Side-chain replacements in an antibody Fv against Pseudomonas prophage Orf2

The target was Orf2 of the putative Pseudomonas prophage PSSB64-02, possibly just one domain of it. The site was mostly helical, combining a short stretch near the N-terminus with a longer, glutamate-rich stretch and the loop after it.

Target sequence: MTGLDPLADWNRRIDDRGSFLAEPEQHRQRLIDLARAALTEGQVCSEEFGEMLELLDCAKIWAEVELAEAEEIGLFVGRTPGEGK

Starting Fv: VH: EVQLVQSGAEVKKPGASVKVSCKASGYSVAIFEIHWVRQAPGQGLEWIGGILPVFGEIKYRQKFQGRVTMTADTSTSTVYMELSSLRSEDTAVYYCARFFQISLPGTHLVASKVWGQGTLVTVSS VL: DVQVTQSPSSLSASVGDRVTITCRSSQSLQDSNGNNYLSWYLHKPGKAPQLLIYEGSSRFSGVPDRFSGSGSGTDFTLTISSLQPEDFATYYCMQGYDYPFTFGQGTKVEIK

Modelled complex:
Amino acid sequence: MTGLDPLADWNRRIDDRGSFLAEPEQHRQRLIDLARAALTEGQVCSEEFGEMLELLDCAKIWAEVELAEAEEIGLFVGRTPGEGK
Amino acid sequence: EVQLVQSGAEVKKPGASVKVSCKASGYSVAIFEIHWVRQAPGQGLEWIGGILPVFGEIKYRQKFQGRVTMTADTSTSTVYMELSSLRSEDTAVYYCARFFQISLPGTHLVASKVWGQGTLVTVSS
Amino acid sequence: DVQVTQSPSSLSASVGDRVTITCRSSQSLQDSNGNNYLSWYLHKPGKAPQLLIYEGSSRFSGVPDRFSGSGSGTDFTLTISSLQPEDFATYYCMQGYDYPFTFGQGTKVEIK
Repeated sequence: MTGLDPLADWNRRIDDRGSFLAEPEQHRQRLIDLARAALTEGQVCSEEFGEMLELLDCAKIWAEVELAEAEEIGLFVGRTPGEGK
Repeated sequence: EVQLVQSGAEVKKPGASVKVSCKASGYSVAIFEIHWVRQAPGQGLEWIGGILPVFGEIKYRQKFQGRVTMTADTSTSTVYMELSSLRSEDTAVYYCARFFQISLPGTHLVASKVWGQGTLVTVSS
Repeated sequence: DVQVTQSPSSLSASVGDRVTITCRSSQSLQDSNGNNYLSWYLHKPGKAPQLLIYEGSSRFSGVPDRFSGSGSGTDFTLTISSLQPEDFATYYCMQGYDYPFTFGQGTKVEIK
């Protein structure tokens, strides 16, 4: 029941490293929307919501650093994240 | 550039615990996949386990399961490895290393270019 | 568990020699996209391991071109085309395909 349980959907998607690596900001924004829905529906309190947003900032930075380091060592020569995988 | 700085050498008795720290510079440790590898005298490298705090992932090699605990403290940008019930065969140099991973989450490791300097842990009577 | 076995366990060589080290895995380290999760490290006493080769054949940035990796699946080779004085060390392969991640037993390259 995708979209009916924002917190469960957030928990499932927060571990989707592939989506973070493919589109870091877009995936972060999608998860912000889920976190906001979870807050609105009372599944999390405002303190937990803040922690979720901080986690998303970390996950986006993680993805950007991974992509930058992969490019620095030449990993993407003929092999990009999400392409052909 | 990321650097990993480990705590100093430790001398312990059998049955005690040791907690080795690994401090990351440049970025919060929460975004790094940090793995621990040790080398006992005269032996090769042995993977112990790893932690990736941002995704709540922790993995231990089975032979250490129940004796090893890995934690992260984001306020000090430090990862810890605690090994309990120490035995003489746990005498080793312990390294933390930042592993690079771009494939399936938690399934594959590509390599590690950034290693801590190593921490000698000696377990003796 | 995935086991990786290096050969030889040690060798003696002179500066300028061509050195070949092999690593054999108990199962394929190649994913469906053709990526091989095998890396090679150089290790000297008192120092942290240094990355040489990743994904079987890709030379890490700043590693001299005398180092090359080849192979796929279960059989991998590290070649040093002309051994230099700084290359006397112990070399390890590591599989990163599946946990527990494992290293070969090491190959000690000694000066003849």

All structures and binding outcomes here were computational estimates, and none was measured. Binder residues are marked HC (heavy chain) or LC (light chain) and numbered sequentially along each chain. Unmarked residues belong to the target.

1. With HC I31V/F100L, predicted binding improved greatly over the start, which the model could not place reliably on the target. HC V31 in CDR-H1 rested against I61 and W62, while HC L100 in CDR-H3 lay along E66, E69 and I73. Both replacements were smaller but still hydrophobic, which may have let the loops settle against the helix. Neither could be credited alone, and both were carried forward.

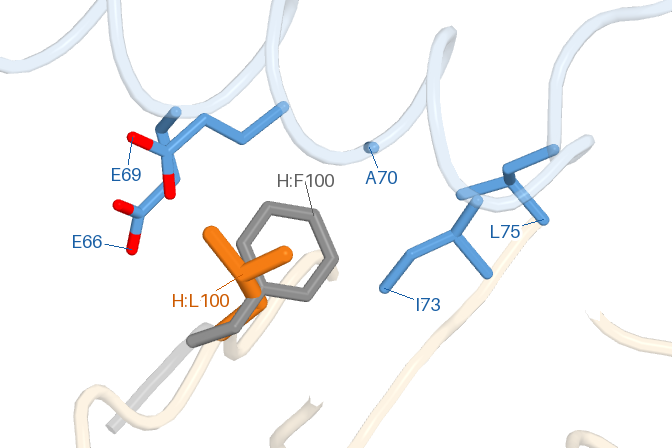
HC F100L near target E66, E69, A70 and I73, with the old side chain gray, the new one orange and target residues blue. Each close-up shows one of several predicted models, with close polar atoms joined by dashes; the text counts only contacts that most of the models share.

2. LC N33Y/F60V appeared beneficial to predicted binding and was kept. LC position 33 in CDR-L1 had no stable contact before or after, and LC position 60 in CDR-L2 stayed against I73, so the local contacts did not explain the gain. Elsewhere, the HC Q101 backbone gained a hydrogen bond to E66 and HC L104 reached G18, while HC I102 and HC T107 lost some packing.

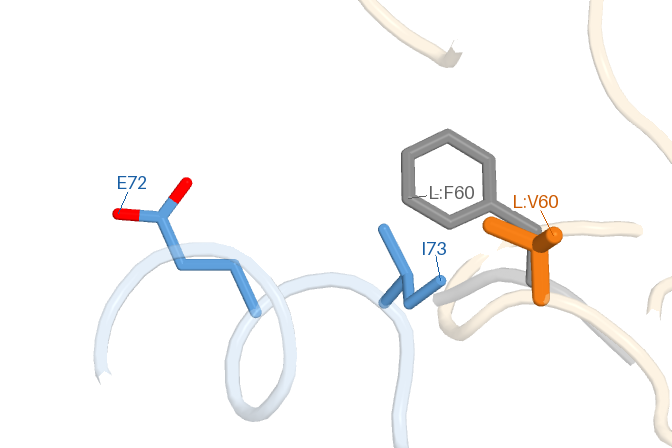
LC F60V beside target E72 and I73.

3. Swapping in HC L52Q/R98K/F99Y/K113N gave a weaker predicted binder. In CDR-H3, HC R98 had formed salt bridges with E66 and E69, but lysine bridged only E66. HC N113 traded I73 packing for a hydrogen bond to E69, and HC position 99 stayed marginal. In CDR-H2, HC Q52 only grazed W62, where leucine had packed. Poorer charge pairing and hydrophobic cover were plausible causes.

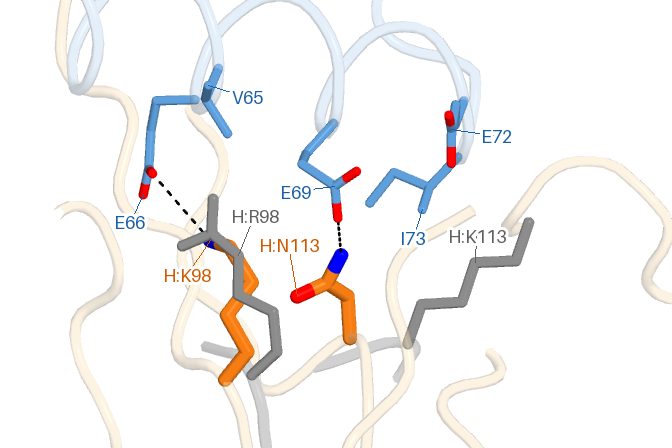
HC R98K/K113N with target E66, E69, E72 and I73.

4. Per the model, HC F32P/L52F probably lowered affinity sharply. HC F52 kept W62 and added R17, but proline gave up the contact of HC F32 with V65, and neighbouring HC V31 came away from I61 and W62. Proline restricts the backbone and may have reshaped CDR-H1, although its effect was not isolated.

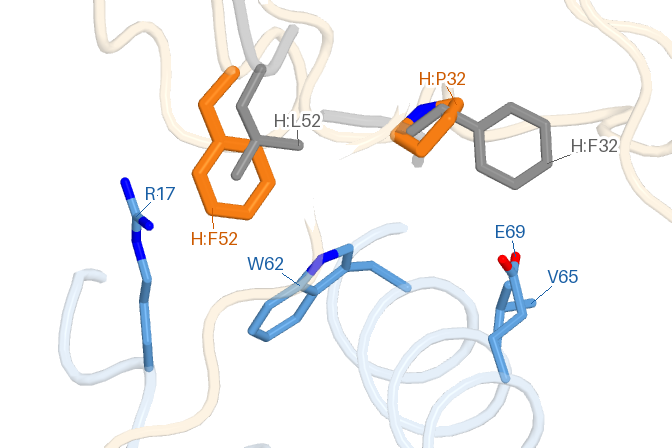
HC F32P/L52F with target R17, W62, V65 and E69.

5. When HC E57T/L100F was introduced, modelled binding was badly compromised. The salt bridge from HC E57 in CDR-H2 to R17 became a hydrogen bond. Phenylalanine, back at HC position 100, contacted E69, A70 and I73 but lost E66, and HC L109 left A70. The missing charge, crowding by the ring, or both could have been responsible.

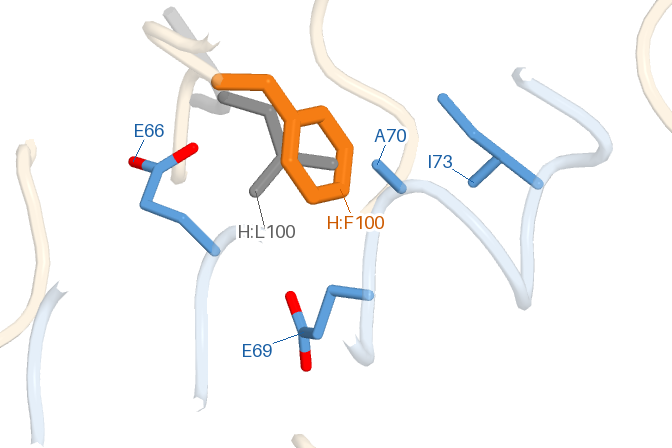
HC L100F among target E66, E69, A70 and I73.

6. HC F32H/R98Y/G106Q with LC S58Q appeared highly detrimental in the prediction. HC Y98 hydrogen-bonded to E66 and touched E69, but a neutral ring could not reproduce arginine's salt bridges, which was a likely cost. HC H32 also had a looser hold on V65 than phenylalanine. HC Q106 gained contact with R17, while LC position 58 remained off the interface.

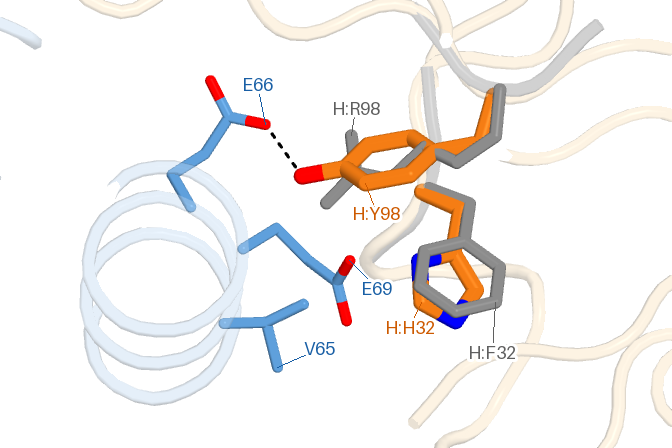
HC F32H/R98Y beside target V65, E66 and E69.

7. With HC V31I/V54M/E57D/L109F swapped in, the Fv ended up a much weaker predicted binder. HC I31 kept W62 but shifted from C58 and I61 to V65. In CDR-H3, HC F109 held I73 and L75 but lost A70. HC M54 and HC D57 preserved their predecessors' contacts, so suspicion fell more on the added bulk at HC positions 31 and 109.

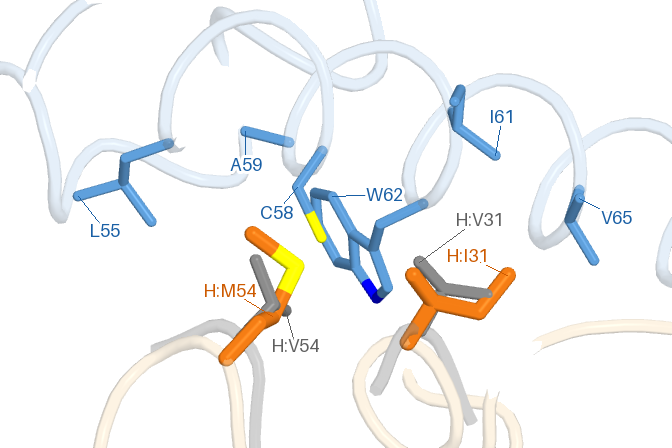
HC V31I/V54M with target C58, A59, I61, W62 and V65.

8. According to the model, HC V31M/F32Y/E57Y/G106V probably reduced affinity severely. No reliable binding arrangement emerged, so the new contacts could not be read. The candidate had altered the CDR-H1 residues covering C58, I61, W62 and V65, removed the HC E57 charge facing R17, and replaced a flexible CDR-H3 glycine. Any of these might have mattered.

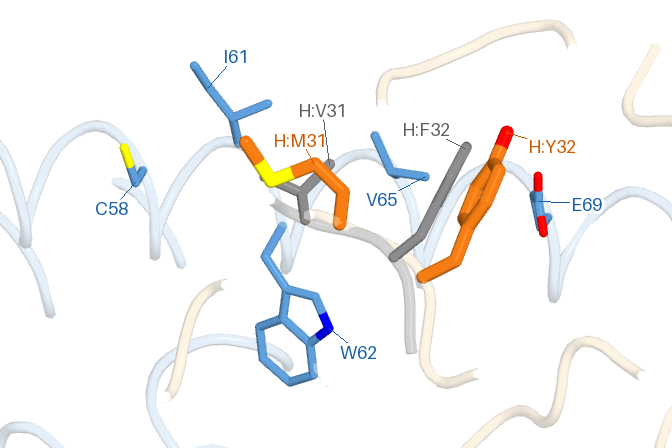
HC V31M/F32Y with target C58, I61, W62 and V65.

9. Making HC A30R/F32L/E33W/H108S improved predicted binding, and this candidate became the best design so far. In CDR-H1, HC E33 had paired with R17 but also sat close to the like-charged E66, whereas tryptophan lightly touched both, along with W62. HC R30 lay against C58, which alanine had only brushed. HC L32 loosened the V65 contact, and HC position 108 stayed marginal at L75. Relief of repulsion may have outweighed the lost salt bridge, though no replacement was tested alone.

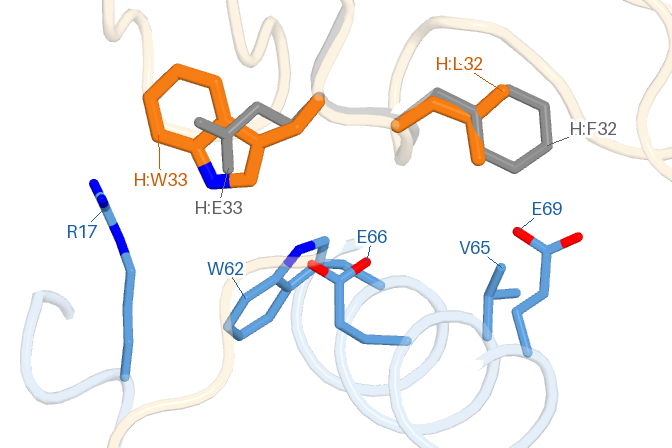
HC F32L/E33W with target R17, W62, V65, E66 and E69.

10. HC F55P/I102L looked very damaging to computed binding. HC F55 in CDR-H2 had spanned R17, A59 and W62, linking the two stretches of the site, whereas proline scarcely reached R17. HC V54 lost W62 as well. In CDR-H3, HC L102 kept L21 and exchanged E66 for L67 and L75. Loss of the ring seemed the likelier problem.

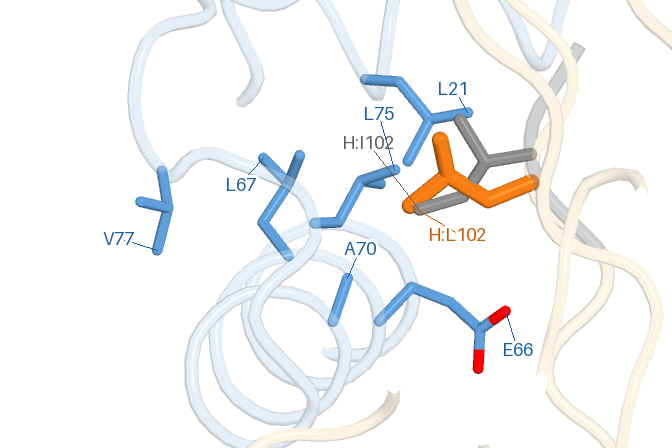
HC I102L among target L21, E66, L67 and L75.

11. Putting in HC F55Y/E57Q left a weaker binder in the model. HC Y55 retained R17 and W62 but lost A59, and HC Q57 touched R17 without the former salt bridge. Both replacements were conservative, yet a hydroxyl may have suited this patch poorly, and an amide could not balance arginine's charge.

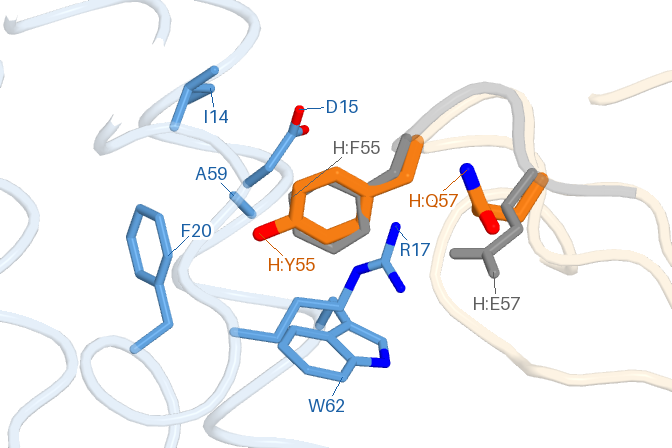
HC F55Y/E57Q near target R17, A59 and W62.

12. The model suggested that HC F55D with LC Y54N lowered affinity greatly. HC D55 gained a salt bridge to R17, but abandoned A59 and W62 and approached the negative D15. The framework residue LC Y54 had covered I73 and L75 and hydrogen-bonded to the L75 backbone, while asparagine only skimmed L75. Losing aromatic packing at both ends of the site probably outweighed the new charge pair.

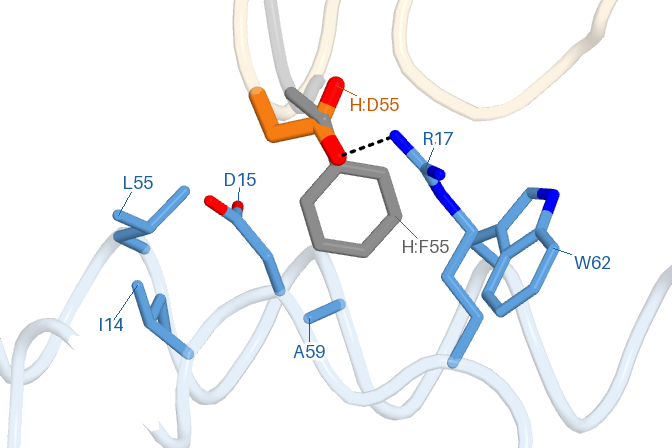
HC F55D near target D15, R17, A59 and W62.

13. With HC V31R/L109W and LC R59M/S61Y in place, binding was predicted to suffer greatly. In CDR-L2, LC Y61 contacted E72, I73 and G74 but lacked serine's hydrogen bonds to the I73 backbone, and LC M59 lost a faint I73 contact. HC W109 gave up A70, while HC R31 still met I61 and W62. The larger rings may have prevented a close fit around the helix end.

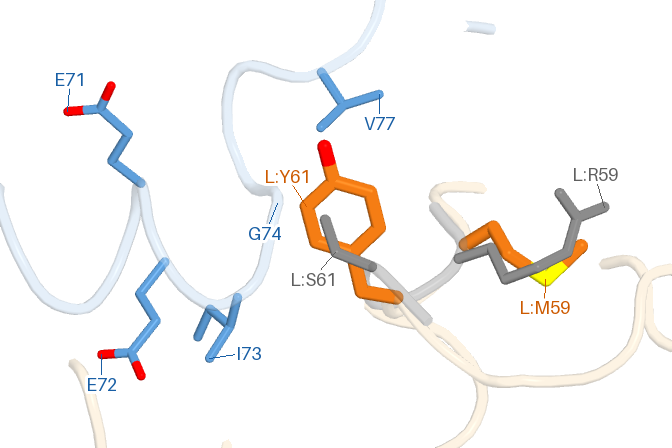
LC R59M/S61Y beside target E72, I73 and G74.

14. HC F55S/F99Y appeared strongly detrimental to modelled binding. HC S55 hydrogen-bonded to R17 but left A59 and W62, and HC V54 again lost W62. HC position 99 only brushed E66 with either ring. That pointed toward the serine, and again suggested that a polar link to R17 was a poor exchange for phenylalanine's broad surface.

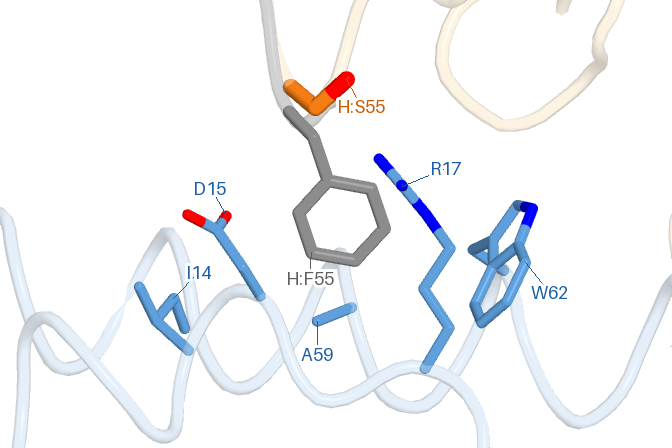
HC F55S near target R17, A59 and W62.

15. Swapping in HC V54M/Q101Y produced a weaker predicted binder. HC M54 added A59 to valine's contacts with C58 and W62, but HC F55 lost A59, perhaps through competition for space. HC Y101 kept the hydrogen bond to E66, which came from the binder's backbone, while adjacent HC L100 lost A70. The contacts did not settle which replacement cost more.

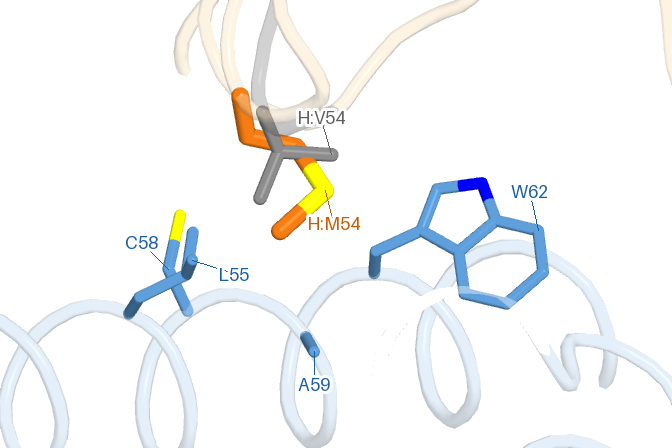
HC V54M with target L55, C58, A59 and W62.

16. Per the model, HC L100F/L109V with LC Q30V/V60L probably cut affinity steeply. HC F100 again favored I73 over E66, and the shorter HC V109 held L75 but no longer reached A70 or I73. HC I102 and HC L104 also lost L21 and G18, respectively. LC position 30 stayed clear of the target and LC L60 kept I73, so a poorer CDR-H3 fit was the likelier explanation.

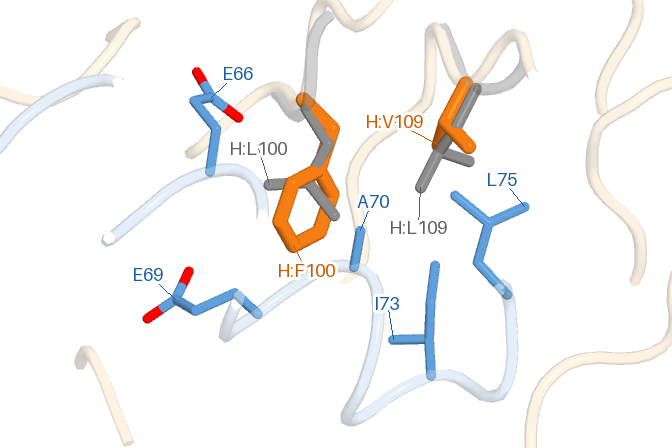
HC L100F/L109V among target E66, E69, A70, I73 and L75.

The best design overall was candidate 9, which had a confidently modelled interface and far better predicted binding than the start. It carried HC A30R/I31V/F32L/E33W/F100L/H108S and LC N33Y/F60V.

Final Fv: VH: EVQLVQSGAEVKKPGASVKVSCKASGYSVRVLWIHWVRQAPGQGLEWIGGILPVFGEIKYRQKFQGRVTMTADTSTSTVYMELSSLRSEDTAVYYCARFLQISLPGTSLVASKVWGQGTLVTVSS VL: DVQVTQSPSSLSASVGDRVTITCRSSQSLQDSYGNNYLSWYLHKPGKAPQLLIYEGSSRVSGVPDRFSGSGSGTDFTLTISSLQPEDFATYYCMQGYDYPFTFGQGTKVEIK

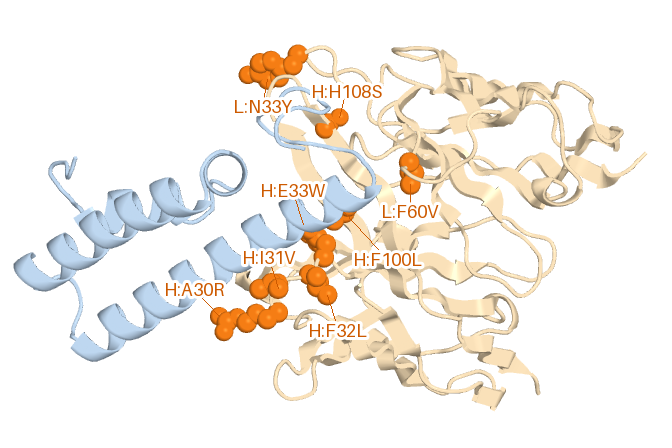
The whole final complex, with the target pale blue, the binder pale orange and side chains that differ from the start as orange spheres.

Because every candidate combined replacements, the preferences at single positions remained inferences. Around W62, the predictions favored compact hydrophobic residues at HC V31, HC L52 and HC V54, plus the ring of HC F55. Along A70, I73 and L75, they favored leucine at HC positions 100 and 109, supported by aromatic LC Y54, compact LC V60 and small, hydrogen-bonding LC S61. Aliphatic HC I102 and HC L104 covered L21.

The predictions also favored matched charges: HC E57 opposite R17, HC R98 opposite E66 and E69, and HC K113 opposite E69 and E72. They argued against neutralizing those residues, and more tentatively against an acid at HC position 33 near E66. Also disfavored were proline at HC position 32, loss of the ring at HC position 55, and bulky aromatics at HC positions 100 and 109 or LC position 61.